Biochemist: The target is a Streptococcus HTH rpiR-type domain-containing protein, with this sequence: MTLSEIVHRKKLKMTPIDWQIYDYLTSSASTNITISSVAAHTHVSTTTAFRFCQKLGLTGFGELKAILKEVSDNKIANRDLF

The starting minibinder is: SEAAERAVKRAARRILKGLKARDYDEIARVLVRMLDLDEEEERKVRRNVRHLDVYRDELISKLEAALKAGDVDGLIDVILGIFDFIMSLPNQ

Here is the predicted structure of the unmutated complex.
């Protein structure tokens, strides 16, 4: 299940900051994702980055990475803003 | 979701137990697993987690209050505050 499917199926209320995190995570720029690198790249706190994980219903950051790894094989060409 | 909230509460209870016992290796293990830290992050956490002892009583009080209230957002604030404090320390 992709991030897009989670947001849609759970009808998540996405703030502008949530979309900012979402866009980074689904872009080709997100190659070695850690909570620190997500926070730094999107200009948010680690708490904010972790709360995005909670909003998706995930039990930890490892589940987020697993979802992204599965998706990245099919979306790199569509997400790259060059 | 209930599973995501349970995971945060479980992590919080383990950190609380670690603080009470001064078992800082346990606290490091919780952070590594919850945040899926990479090797460099884990090394820094394990090096510096003992500095939490300075704030031990305050952290125990905060975690107990948030657990009693079921305040998942408050638990996240404390746990990520602990992580941020540790990561702010020098690499030396």
């Amino acid at each position: 299940m992709t991030l897009s499917e989670i947001v849609h199926r759970k009808k998540l209320k996405m703030t502008p900051i949530d979309w900012q995190i979402y866009d980074y995570l689904t872009s080709s720029a997100s190659t070695n994702i850690t909570i620190s690198s997500v926070a730094a790249h999107t200009h948010v706190s680690t708490t904010t980055a972790f709360r995005f994980c909670q909003k998706l219903g995930l039990t930890g950051f490892g589940e987020l990475k697993a979802i992204l790894k599965e998706v990245s094989d099919n979306k790199i060409a569509n997400r790259d803003l060059f | 979701s209930e599973a995501a909230e349970r995971a945060v509460k479980r992590a919080a209870r383990r950190i609380l137990k670690g603080l009470k016992a001064r078992d800082y290796d346990e606290i490091a293990r919780v952070l590594v697993r919850m945040l899926d830290l990479d090797e460099e992050e884990e090394r820094k956490v394990r090096r510096n987690v003992r500095h939490l002892d300075v704030y031990r009583d305050e952290l125990i009080s905060k975690l107990e209050a948030a657990l009693k209230a079921g305040d998942v957002d408050g638990l996240i604030d404390v746990i990520l505050g602990i992580f941020d404090f540790i990561m702010s320390l020098p690499n030396q």

Structural biologist: Every structure here, like every gain, loss or lack of change in binding, is computed rather than measured.

Biochemist: The first candidate is A3→D + L80→M. Binder A3 grazes target T59, while L80, in helix 4, rests against target T46, T47 and F50. Does this pair gain affinity?

Structural biologist: Yes, predicted affinity improves, and this becomes the working design. Both new residues keep their predecessors' partners, though binder D84 stops packing against target T46. Flexible methionine may fit the threonines and aromatic ring better, but neither substitution is tested alone.

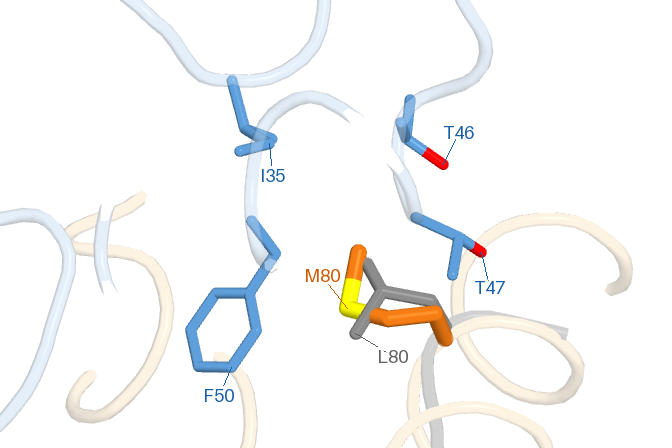
L80→M beside target I35, T46, T47 and F50, with the old side chain gray, the new one orange and target residues blue. Here and below, any dashes link polar atoms that lie close in one sampled model; only those that persist from model to model count as bonds in the text.

Biochemist: In M34→L + L35→W + E41→T + I76→A, binder M34, L35 and I76 all start against target F50. M34 also shares a backbone hydrogen bond with target F61, I76 meets target R51 and Q54, and E41 touches target T34. Does this candidate outperform the working design?

Structural biologist: No, it is predicted to underperform badly, with no reliable bound arrangement. Tryptophan may crowd target F50 while alanine leaves a gap beside it.

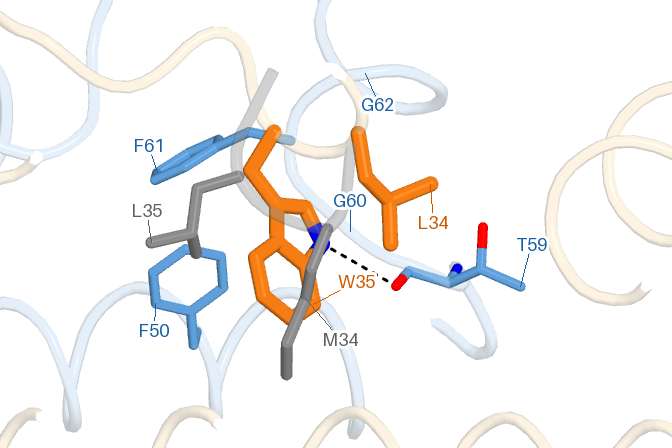
L35→W and M34→L near target F50, T59, G60, F61 and G62.

Biochemist: Take V8→G + M34→F + D36→N + I76→L. Binder V8, M34 and I76 surround target F50. Loop residue D36 lies against target G62 and holds target K65 through a salt bridge and a backbone hydrogen bond. Is this predicted to be the better binder?

Structural biologist: No, it is predicted to be far worse, and its placement is uncertain. Asparagine removes the charge facing the lysine, and glycine may destabilise helix 1, but the effects cannot be separated.

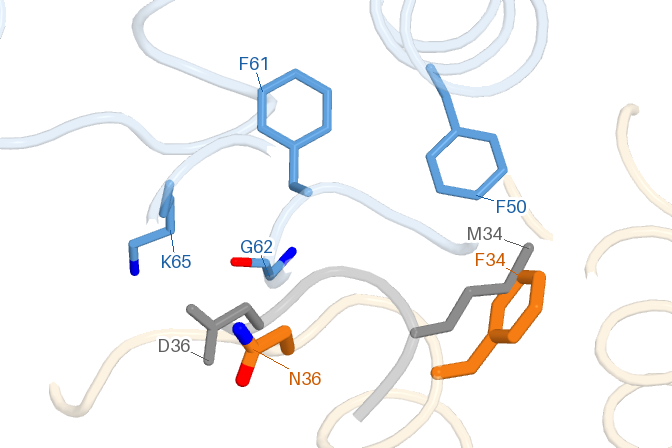
D36→N and M34→F with target F50, F61, G62 and K65.

Biochemist: For A7→S + I76→Y, binder A7 sits against target T59, and I76 among target F50, R51 and Q54. Is the pair favourable or unfavourable for binding?

Structural biologist: Strongly unfavourable in the prediction, which yields no convincing complex. Tyrosine may be too large for the space isoleucine fills, and serine suits a helix less well than alanine.

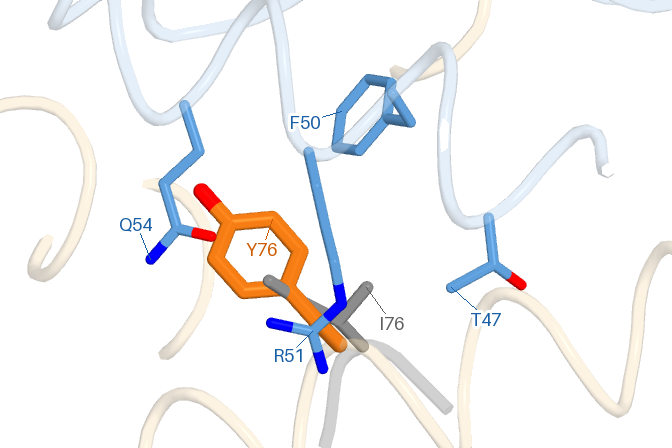
I76→Y among target T47, F50, R51 and Q54.

Biochemist: Now D3→E + D36→S + D73→Y + I76→L. Binder D3 brushes target T59, D36 pairs with target K65, D73 makes a backbone hydrogen bond to target R51, and I76 adjoins that arginine. What happens to the strength of the complex?

Structural biologist: The modelled complex weakens greatly and has no dependable geometry. Serine cannot replace the salt bridge, and leucine's different branching may also matter.

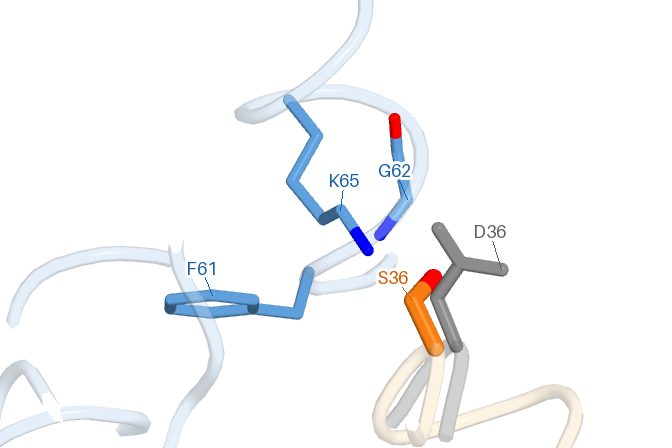
D36→S beside target F61, G62 and K65.

Biochemist: L35→F + D73→N alters the helix 2 leucine touching target F50 and the helix 4 aspartate bonded to target R51. Is there a gain in affinity?

Structural biologist: No, predicted affinity falls sharply, and the new contacts cannot be read with confidence. Asparagine could in principle keep a backbone bond, so I suspect the bulkier phenylalanine, though the lost charge could contribute.

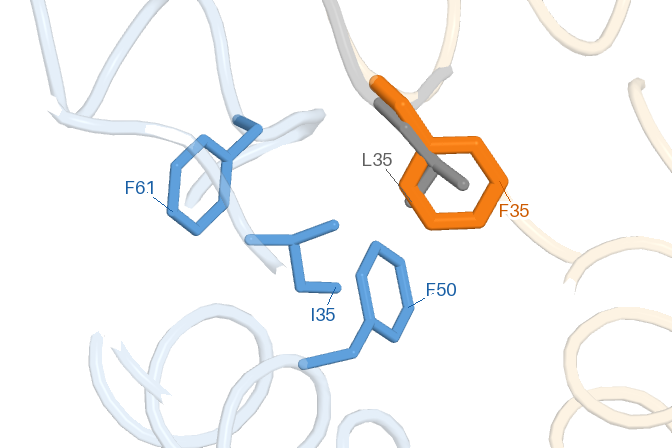
L35→F with target I35, F50 and F61.

Biochemist: With L35→Y + D84→T, the old leucine leans on target F50 and the old aspartate hydrogen-bonds to target T46. Is it fair to say this outperforms the working design?

Structural biologist: No, it is expected to underperform by a wide margin, and no clear binding mode emerges. Tyrosine may overfill a nonpolar site, while threonine may not reach target T46.

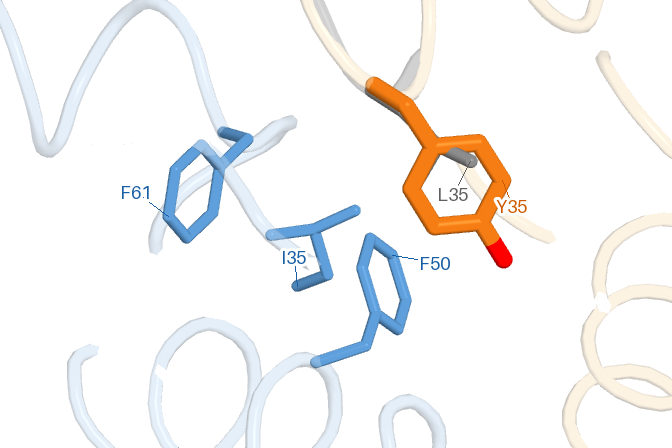
L35→Y, overlaid on the working design's pose, with target I35, F50 and F61.

Biochemist: D3→N + A4→V lies in helix 1, where binder D3 skims target T59 and A4 nestles against target G57. Is this candidate predicted to bind better?

Structural biologist: No, much worse by prediction. N3 still skims T59, and V4 reaches target Q54 as well as G57. However, binder S1 loses its hydrogen bond to target G57's backbone, V8 leaves target F50, and I76 leaves target Q54. The larger valine may prop the helix away from the surface.

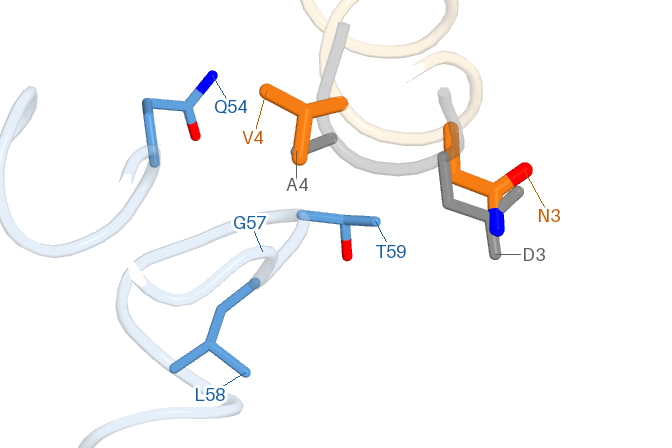
A4→V and D3→N facing target Q54, G57, L58 and T59.

Biochemist: A7→H + F83→N replaces the alanine on target T59 and the helix 4 ring on target I35. Would you call that favourable or unfavourable?

Structural biologist: Very unfavourable for computed binding. H7 keeps the T59 contact, but N83 has no lasting partner. Binder S1 and M34 lose their hydrogen bonds to the target, and V8 comes off target F50. Adding bulk at one position and removing a hydrophobic support at another may tilt the binder.

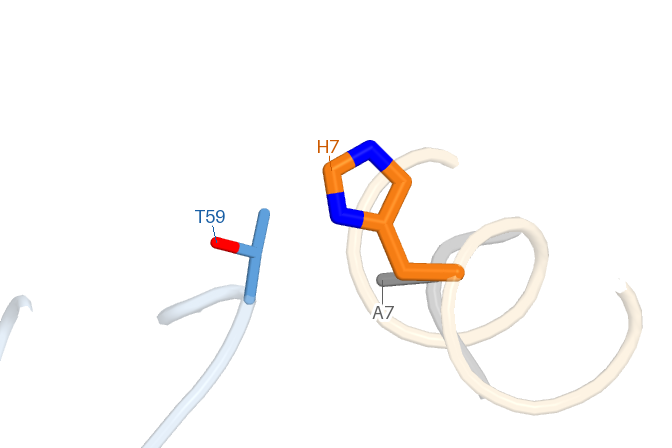
A7→H next to target T59.

Biochemist: L35→I + D73→E again involves the binder's contacts with target F50 and R51. What does it do to the strength of the complex?

Structural biologist: It is predicted to weaken it severely, leaving the binder without a trustworthy position. Both substitutions preserve chemical character, which suggests that shape or length matters at one or both sites.

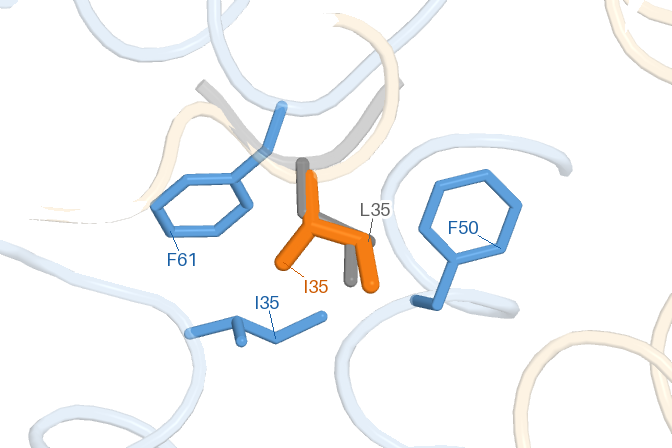
Binder L35→I near target I35, F50 and F61.

Biochemist: In E5→I + D38→G, binder E5 in helix 1 only brushes target Q54, and loop residue D38 only brushes target T34. Does affinity rise?

Structural biologist: No, predicted affinity drops. I5 has no persistent contact, and G38 still grazes T34. Binder E41 gains a hydrogen bond to target S36's backbone and F83 meets target T46, so the contacts don't explain the decline. Glycine may loosen the loop.

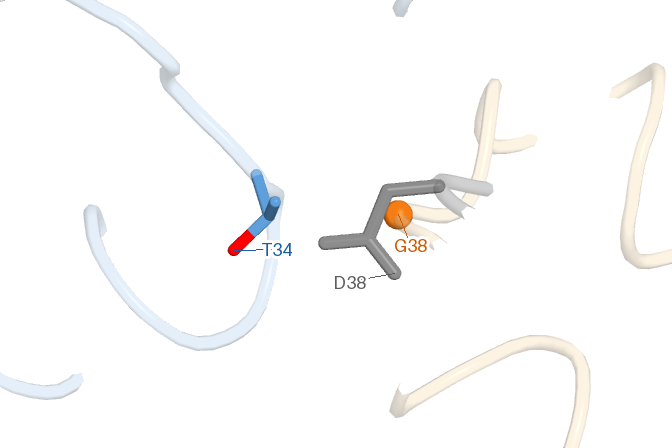
D38→G beside target T34.

Biochemist: Consider S1→E + A4→H + V72→Y + D77→N. Binder S1 and A4 engage target G57, V72 has no regular partner, and D77 forms a salt bridge with target R51. Does this outperform the working design?

Structural biologist: No, its predicted binding is far poorer. H4 spreads over target Q54, G57 and L58, Y72 hydrogen-bonds to Q54, and N77 holds R51 by a hydrogen bond. Binder D36 and F83 also gain packing. Yet E1 disengages, E41 leaves target T34, and I76 leaves target Q54. As with valine, bulk at position 4 may disturb the seating.

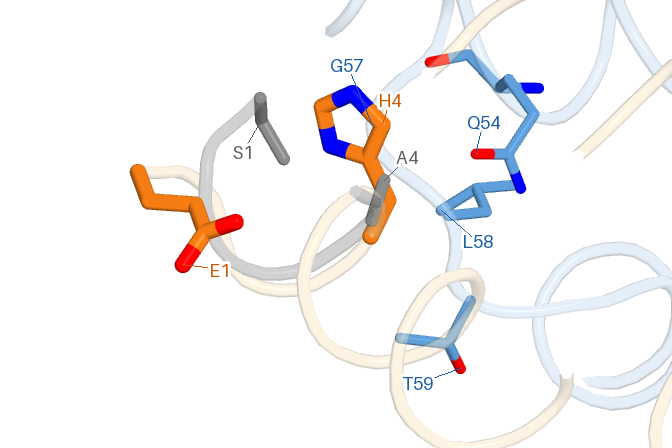
A4→H and S1→E with target Q54, G57, L58 and T59.

Biochemist: L35→R + D73→H swaps the leucine against target F50 and the aspartate at target R51. Is this expected to be the better binder?

Structural biologist: No, it is expected to be much worse, with no credible docking. Arginine would bring charge into a hydrophobic patch, which is probably costly, although histidine may share the blame.

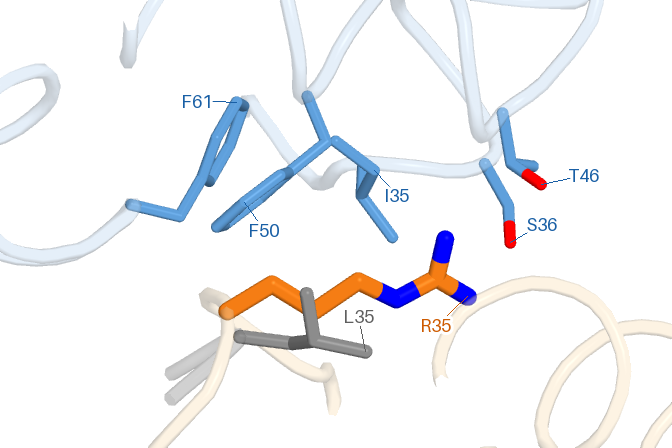
L35→R, superimposed on the working design's pose, with target I35, S36, T46, F50 and F61.

Biochemist: D53→E + V54→T changes binder helix 3 residues that make no consistent contact with the target. Favourable or unfavourable?

Structural biologist: Favourable for predicted binding, so both join the working design. Neither new residue engages the target steadily, and the contacts offer no explanation. An indirect effect on the binder's fold is possible.

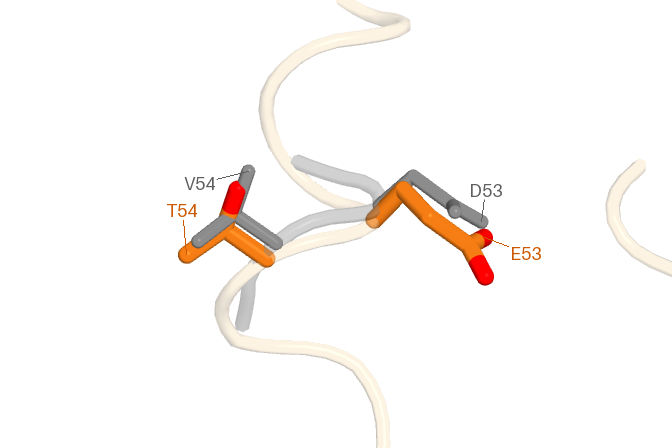
D53→E and V54→T, with no target residue near enough to draw.

Biochemist: Next is A4→V + A7→Y + D36→Q + M80→L. The alanines touch target G57 and T59, binder D36 pairs with target K65, and M80 covers target T46, T47 and F50. How does the strength of the complex respond?

Structural biologist: Its computed strength falls steeply, and the bound orientation is unresolved. Leucine 80 fits in the starting design, so crowding along helix 1 and the missing salt bridge are likelier causes.

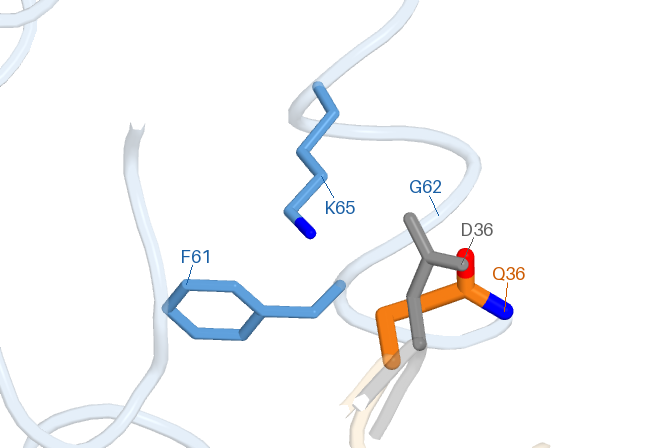
D36→Q near target F61, G62 and K65.

Biochemist: In D3→R + E40→A + Y55→K + D77→P, binder D3 grazes target T59, E40 and Y55 in helix 3 lack steady partners, and D77 has its salt bridge to target R51. Is this a gain in affinity?

Structural biologist: Yes, predicted affinity improves, and all four enter the working design. R3 lies along T59 and forms a salt bridge with target E63, while P77 trades the R51 bridge for packing against target T47. Binder M80 now reaches target I35, and D84 settles against target T46. Binder S1 and E41 lose hydrogen bonds, and D38 loses packing against target T34. Offering E63 a positive charge plausibly helps, but no substitution is isolated.

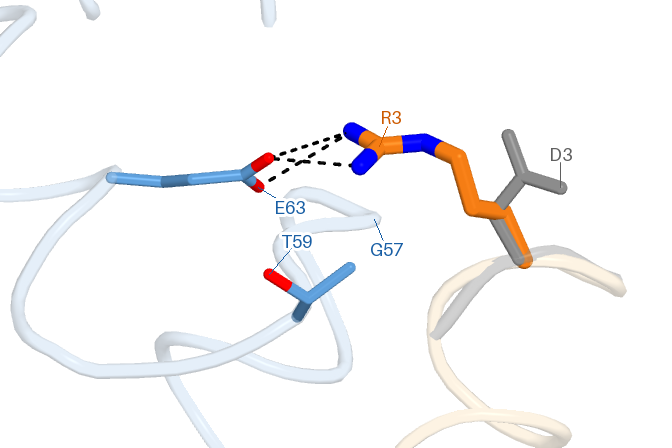
D3→R with target G57, T59 and E63.

Biochemist: For R3→Q + M34→L + V72→A + F83→M, binder R3 engages target T59 and E63, M34 holds target F50 and F61, V72 skims target Q54, and F83 rests on target I35. Does this outperform the working design?

Structural biologist: No, it is predicted to underperform heavily. L34 preserves methionine's contacts, A72 still skims Q54, and binder S1 regains its bond to target G57. But Q3 loses the salt bridge and only grazes T59, while M83 lets go of I35. Those losses probably outweigh the recovered bond.

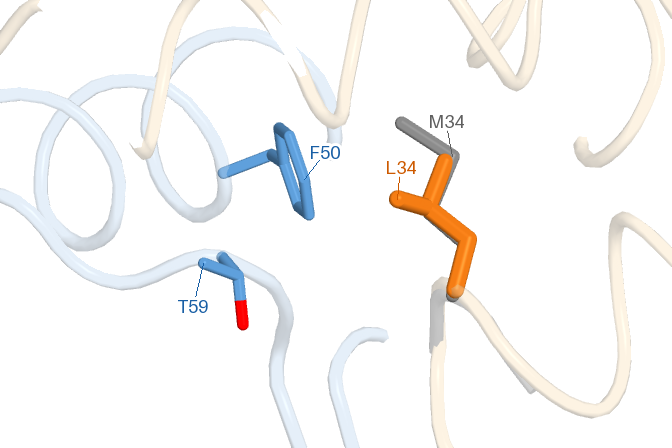
M34→L beside target F50 and T59.

Biochemist: Which design is best overall?

Structural biologist: The working design carrying A3→R + E40→A + D53→E + V54→T + Y55→K + D77→P + L80→M. It is predicted to bind far better than the start, with a confidently modelled interface. Its sequence is: SERAERAVKRAARRILKGLKARDYDEIARVLVRMLDLDEAEERKVRRNVRHLETKRDELISKLEAALKAGDVDGLIPVIMGIFDFIMSLPNQ

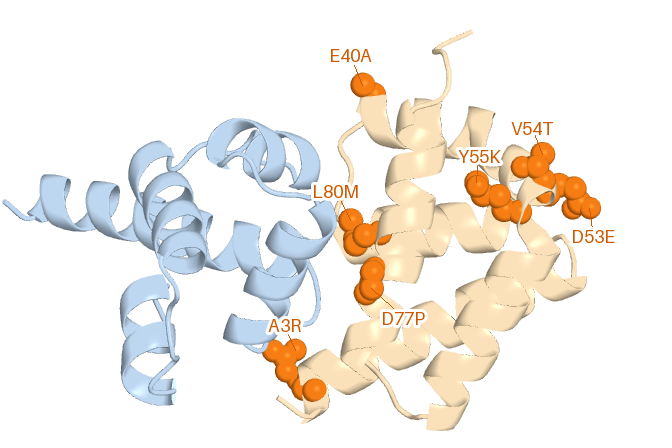
The whole final complex, with the target pale blue, the binder pale orange and side chains that differ from the start as orange spheres.

Biochemist: What does this target want from a binder?

Structural biologist: The predictions favour closely fitted, nonaromatic hydrophobic side chains around target F50, supplied by binder V8, M34, L35, I76 and M80, with the ring of binder F83 on target I35. Small alanines at binder positions 4 and 7 suit the target loop at G57 and T59. Around that core, they favour complementary charges, binder D36 for target K65 and binder R3 for target E63. Hydrogen bonds link binder D84 to target T46, and the backbones of binder M34 and D73 to target F61 and R51. A salt bridge from position 77 appears dispensable.

They argue against enlarging binder positions 4 or 7, neutralising D36, or replacing L35, D73, I76 or F83, even with similar residues. These substitutions all come in combinations, so each warning is an inference. New contacts at the rim are not expected to help when they unsettle the central fit.